The target is a ribosomal L7Ae/L30e/S12e/Gadd45 family protein from Eubacteriales.

Target sequence: MLSICQKAGKIVSGEFAVEKALQDGSALYVIIANNASENTKKKFENKSFYYKIEYIIYGEKEVLSNSIGKYNRTVFAILDEGFYKKIREYIENDIKQG

Starting binder sequence: SEDDLSPAQRKRAEALKKELRAGAAKIKSVEAKRELMEKLIGIISAKDPELGRDVVAHLKTIARNYRGASPEKLVDVQLDFVINVLAPALQ

Here is the predicted structure of the unmutated complex.
């Protein structure tokens, strides 16, 4: 699902790009990898709160980065309503089953 | 938002965060940290009731994301978040 979101140009990754997407209002959902640093988690938890954007701590950076053809990315923003709803549902169901 | 603060307000907010974190670090008990957190939420809510409600909702999101963490870890993350909201809000 994330690879399709990337091909559609509807996901950004990395701290700079995600912060910019929050600031300009394009971010609809933020995913922070479980193995992001504590400073990264704190920063994006706080920024998601201030910009009123839903976020979750989920997945591992290696898996998430690889799914979009990137390396060592710890934070991701979804820019499209349809992808946001599908990805959120997938993650919530995965957490329930785990 | 911290982005709305003047440079002077931001400096005072950072100084207050540092003071509150130092005070929190002296507290050993999870229960005492929760009591402090509730007092800080009260201050936020008195100044800005909508912000207070948003903070409470966000604390639940933090608890969900830190599912399985120790009570000590969870309260530390939550308290740091409340401090980060309170300090700018008082400027």
């Amino acid at each position: 699902m994330l690879s399709i979101c990337q091909k559609a140009g509807k996901i950004v990754s990395g701290e700079f790009a995600v912060e910019k997407a929050l600031q300009d209002g394009s971010a609809l959902y933020v995913i922070i990898a479980n193995n992001a640093s504590e400073n990264t988690k704190k920063k994006f938890e706080n920024k998601s709160f201030y910009y009123k954007i839903e976020y979750i701590i989920y997945g591992e950076k290696e898996v998430l980065s690889n799914s979009i053809g990137k390396y060592n990315r710890t934070v991701f923003a979804i820019l499209d309503e349809g992808f946001y709803k599908k990805i959120r549902e997938y993650i919530e169901n995965d957490i329930k089953q785990g | 938002s911290e982005d709305d603060l003047s440079p002077a307000q931001r400096k005072r907010a950072e100084a207050l965060k540092k003071e509150l974190r130092a005070g929190a670090a002296k507290i050993k008990s999870v229960e005492a940290k929760r009591e402090l957190m509730e007092k800080l939420i009260g201050i936020i809510s008195a100044k800005d009731p909508e912000l207070g409600r948003d903070v409470v909702a966000h604390l639940k999101t933090i608890a969900r994301n830190y599912r399985g963490a120790s009570p000590e870890k969870l309260v530390d993350v939550q308290l740091d978040f409340v401090i980060n909201v309170l300090a700018p809000a008082l400027q």

All structures and binding effects described here are computed, not measured in a laboratory.

Problem: The binder's Asp80, in helix 4, forms a salt bridge with target Lys42. Is Asp80Asn predicted to benefit engagement of the target?

Solution: No, it is predicted to be detrimental. Asn80 only grazes the lysine, probably because a neutral amide lacks the carboxylate's attraction. Asp80 stays.

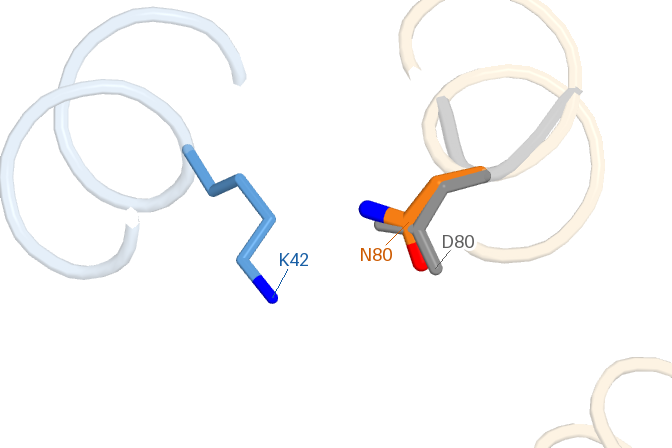
Asp80Asn beside target Lys42, with the old side chain gray, the new one orange and target residues blue. These views use one predicted model apiece and draw its polar contacts as dashes; some don't hold up in repeat predictions, and the text doesn't count them.

Problem: Asn84, also in helix 4, just brushes target Lys42 and Asn46. After Asn84Asp, is the binder expected to attach better?

Solution: Yes, it is expected to attach better. Asp84 makes a salt bridge with Lys42 and a hydrogen bond to Asn46, suggesting that negative charge suits this patch. The mutation is carried forward.

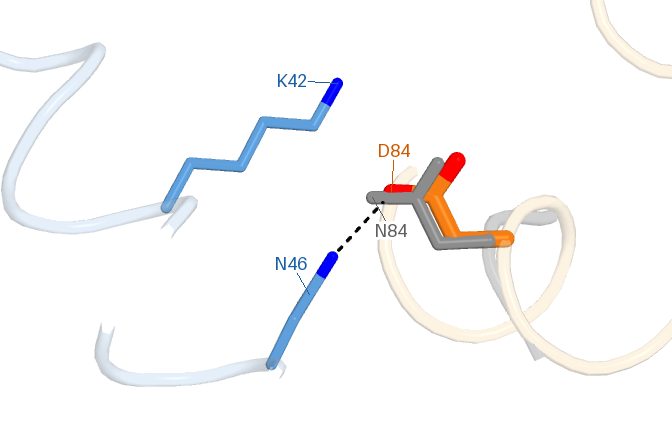
Asn84Asp with target Lys42 and Asn46.

Problem: Asp54, in helix 3, rests against target Phe49 and pairs with target Lys52. Is Asp54Trp a predicted improvement over the best design so far?

Solution: No, it is a large predicted step backward. The mutant cannot be placed on the target with confidence, so its contacts are unknown. Lost charge and added bulk are both plausible causes.

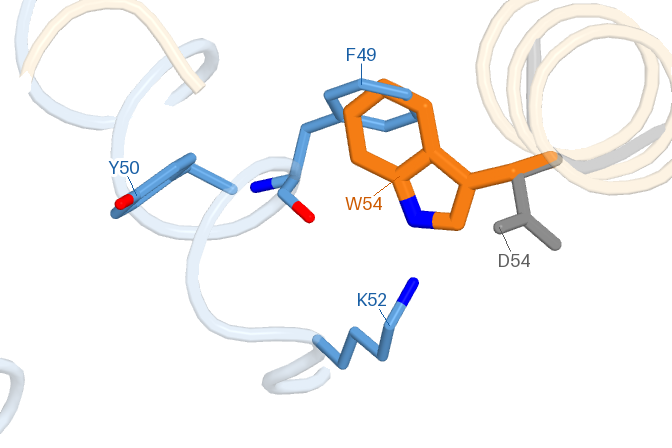
Asp54Trp laid onto the earlier design's pose, with target Phe49, Tyr50 and Lys52.

Problem: His58, in helix 3, contacts target Phe49 and Tyr55. For His58Phe, indicate the direction of any change in modelled binding.

Solution: Upward: modelled binding improves. Phe58 keeps both contacts and adds target Glu45, while binder Asn65 now reaches Tyr55. A larger, less polar ring probably fits this aromatic surface better. The mutation is kept.

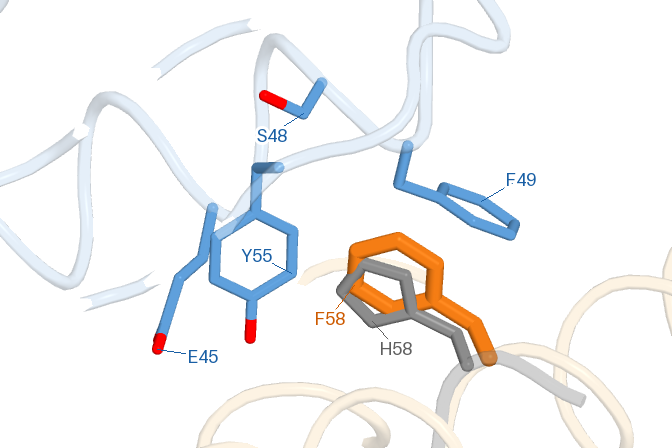
His58Phe with target Glu45, Ser48, Phe49 and Tyr55.

Problem: Pro88, in helix 4, has no consistent contact with the target. Does Pro88Val favour or disfavour predicted binding?

Solution: Neither, it seems. Val88 skims target Tyr50, probably too lightly to matter, and Pro88 stays.

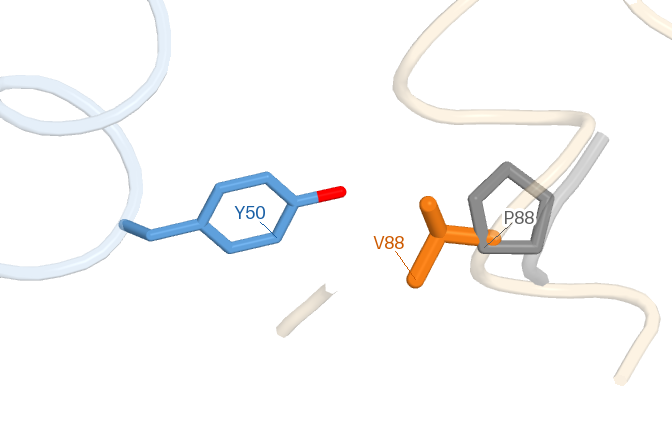
Pro88Val near target Tyr50.

Problem: Tyr66, in the loop after helix 3, hydrogen-bonds to target Glu45 and lies against it and target Ile57. Can Tyr66Arg be regarded as beneficial in the prediction?

Solution: Yes, it is predicted to be beneficial. Arg66 forms salt bridges with target Glu38 and Glu45 and leans against target Lys41 and Ile57. Binder Asp84 also gains a backbone hydrogen bond with target Tyr50. Arginine likely succeeds by pairing with two acids while its long chain preserves packing. It joins Asp84 and Phe58 in the best design so far.

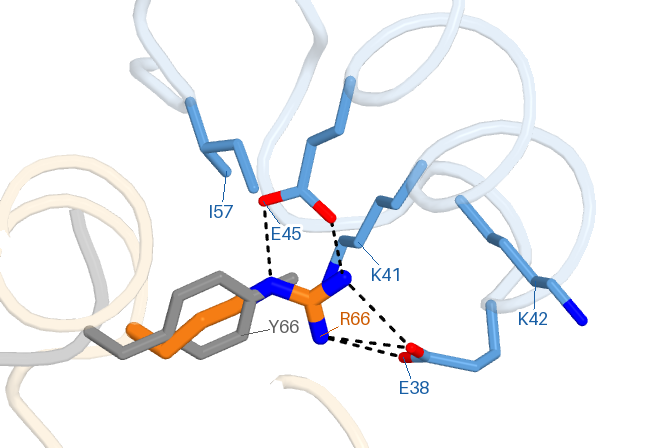
Tyr66Arg with target Glu38, Lys41, Lys42, Glu45 and Ile57.

Problem: Arg21, in helix 1, sits near another positive charge, target Lys42. After Arg21Lys, is the binder expected to attach better?

Solution: No, about as before in the prediction. Lys21 makes no lasting target contact. Binder Asp3 gains contact with target Tyr50, while binder Val55 loses target Phe49 and Asp84 loses its bond with Tyr50. The swap conserves charge, which may explain the lack of effect. Arg21 stays.

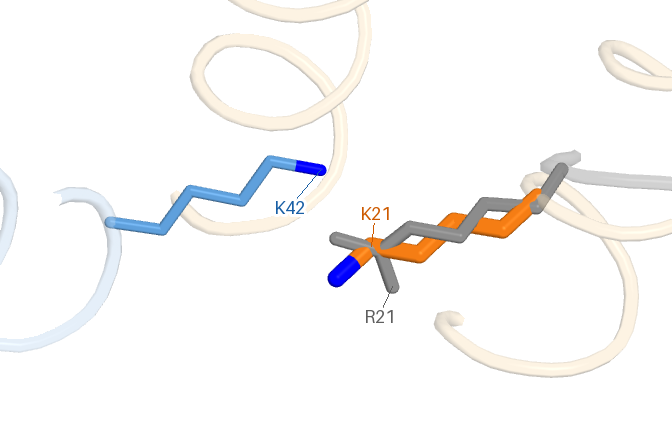
Arg21Lys near target Lys42.

Problem: The binder's Phe58 touches target Glu45, Phe49 and Tyr55. Is Phe58Ile a predicted improvement over the best design so far?

Solution: No, it is a large predicted step backward. Ile58 keeps Phe49 and Tyr55 but misses Glu45. Despite some new contacts elsewhere, binder Asn65 loses Tyr55, and Arg66 loses target Lys41 and Ile57. Since histidine is workable and phenylalanine better, a flat ring seems to matter beyond hydrophobicity alone.

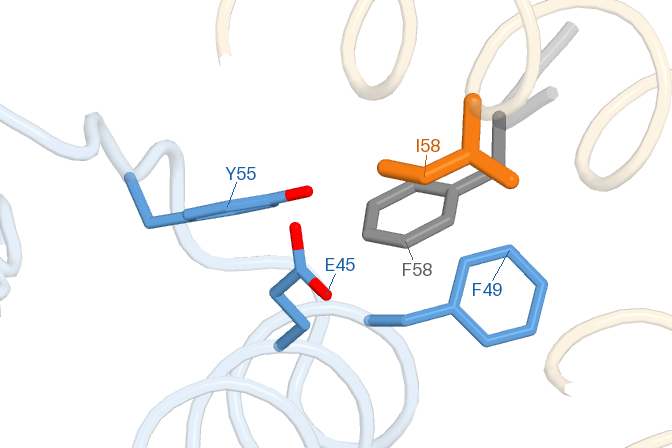
Phe58Ile with target Glu45, Phe49 and Tyr55.

Problem: Thr61, in helix 3, lies against target Tyr55. For Thr61Val, indicate the direction of any change in modelled binding.

Solution: There is no directional change in the model. The similarly shaped valine keeps the contact, suggesting that the hydroxyl is dispensable. The binder's N-terminus gains contacts with target Tyr50, while Val55 and Asp84 each lose one with the target. Thr61 stays.

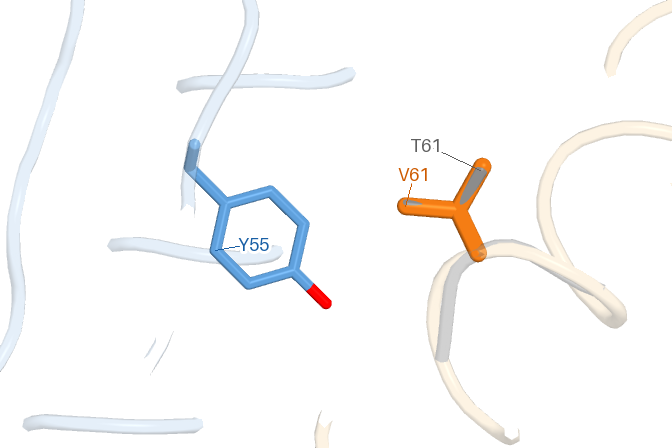
Thr61Val beside target Tyr55.

Problem: Phe81, in helix 4, presses against target Phe49. Does Phe81Asn favour or disfavour predicted binding?

Solution: It strongly disfavours predicted binding. Asn81 hydrogen-bonds to target Asn46 but gives up Phe49. Binder Asn65 also loses target Tyr55, and Arg66 loses target Lys41 and Ile57. A small polar side chain apparently cannot replace the nonpolar ring.

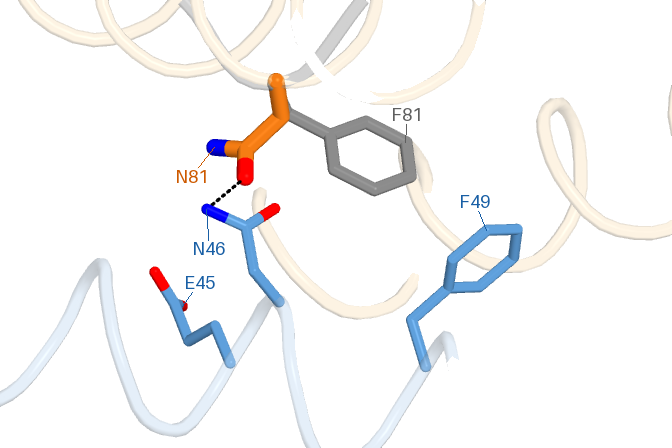
Phe81Asn with target Glu45, Asn46 and Phe49.

Problem: The binder again starts with Phe81 against target Phe49. Is Phe81Tyr predicted to benefit engagement of the target?

Solution: No, it is predicted to be highly detrimental. Tyr81 still touches Phe49, but binder Leu51 no longer does, and the N-terminal contacts with target Tyr50 and Tyr51 rearrange. These shifts do not fully explain so large a loss. Both replacements at 81 add a polar group, which this site may tolerate poorly. Phe81 stays.

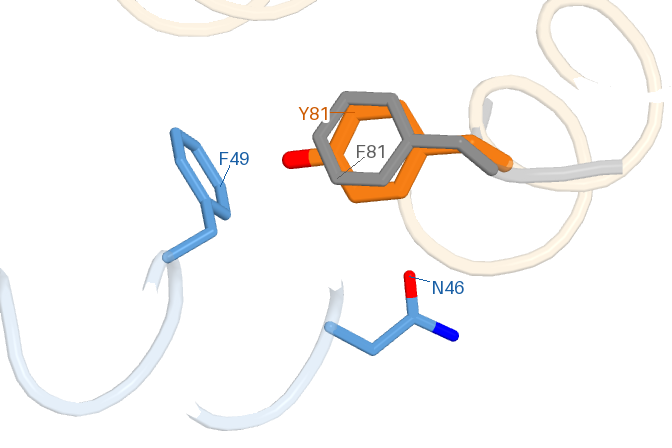
Phe81Tyr with target Asn46 and Phe49.

Problem: Ile62, in helix 3, makes only glancing contact with target Glu45 and Tyr55. After Ile62Leu, is the binder expected to attach better?

Solution: No, it is expected to attach about as before. Leu62 settles against Glu45, but binder Asp3, Val55 and Asp84 each lose a target contact, perhaps offsetting any gain. Ile62 stays.

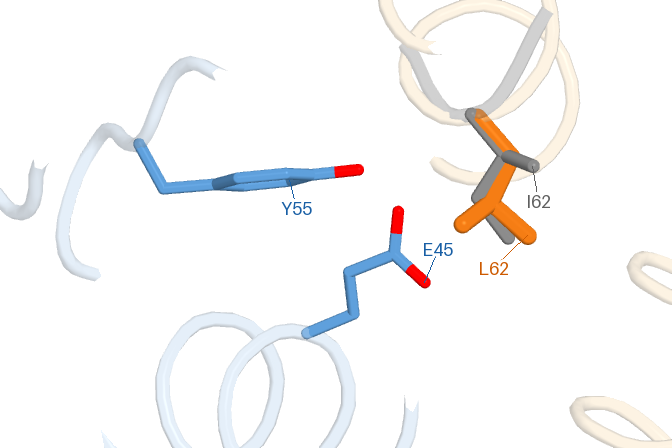
Ile62Leu with target Glu45 and Tyr55.

Problem: Lys73, in helix 4, forms a salt bridge with target Glu38. Is Lys73Glu a predicted improvement over the best design so far?

Solution: No, it is predicted to be on par and is not kept. Glu73 has no stable target contact, so the bridge seems to contribute little, perhaps because binder Arg66 already pairs with Glu38.

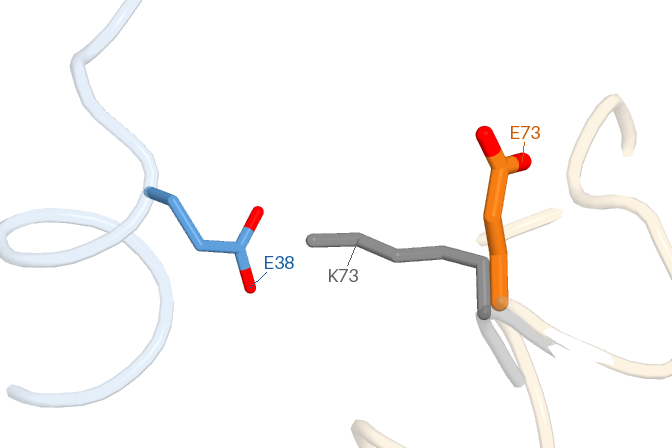
Lys73Glu near target Glu38.

Problem: With binder Lys73 still paired to target Glu38, indicate the direction of any change in modelled binding for Lys73His.

Solution: There is no directional change in the model. His73 touches Glu38 without a salt bridge, again suggesting that charge matters little at this position. Lys73 stays.

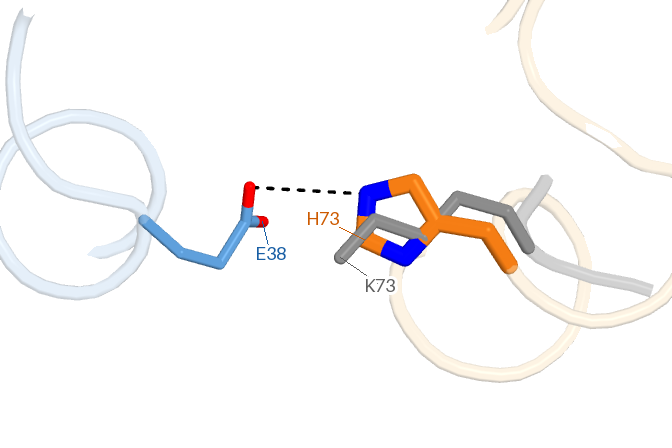
Lys73His beside target Glu38.

Problem: Leu51, in helix 3, contacts target Phe49. Does Leu51Met favour or disfavour predicted binding?

Solution: Neither, it seems. Met51 makes no persistent target contact, so this position is probably a minor part of the cluster around Phe49. Leu51 stays.

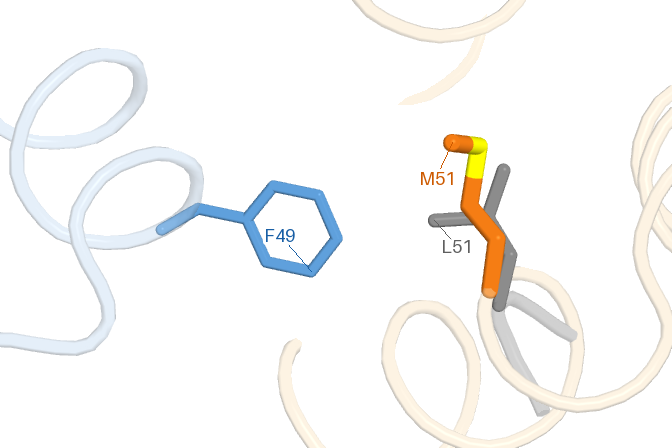
Leu51Met near target Phe49.

Problem: Asp3, in the binder's N-terminal loop, hydrogen-bonds to target Tyr51. Can Asp3Leu be regarded as beneficial in the prediction?

Solution: No, it is predicted to be inconsequential. Leu3 trades the hydrogen bond for packing against Tyr51, and binder Val55 loses target Phe49. The N-terminal contacts vary among mutants, suggesting a loosely held segment. Asp3 stays.

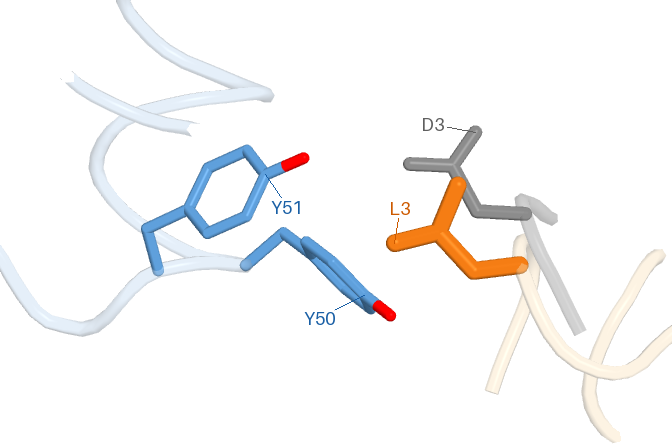
Asp3Leu with target Tyr50 and Tyr51.

The best design overall carries His58Phe + Tyr66Arg + Asn84Asp. It is predicted to bind far better than the starting design, with a confidently modelled interface.

Final binder sequence: SEDDLSPAQRKRAEALKKELRAGAAKIKSVEAKRELMEKLIGIISAKDPELGRDVVAFLKTIARNRRGASPEKLVDVQLDFVIDVLAPALQ

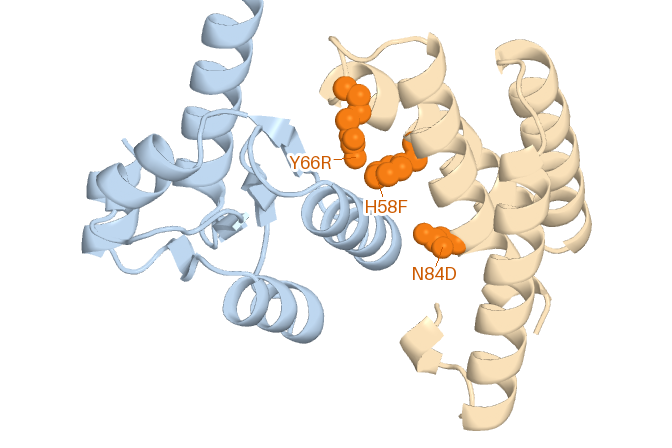
The final complex, with the target pale blue, the binder pale orange and the side chains that differ from the start as orange spheres.

The predictions favour a binder that covers target Phe49 and Tyr55 with nonpolar rings and matches the charges nearby. Phenylalanine is preferred at binder positions 58 and 81, with Leu51 and Val55 also bordering Phe49, while Asn65 contacts the target strand from Tyr55 to Ile57. Arginine at 66 suits target Glu38 and Glu45. Aspartate suits position 54, opposite target Lys52, and beats asparagine at 80 and 84, near target Lys42, although neither shows a salt bridge to that lysine in the final model.

The predictions argue against isoleucine at 58, asparagine or tyrosine at 81, tryptophan at 54, and neutralising Asp80. Binder positions 3, 21, 51, 61, 62, 73 and 88 accept the replacements tried with no clear change in predicted binding.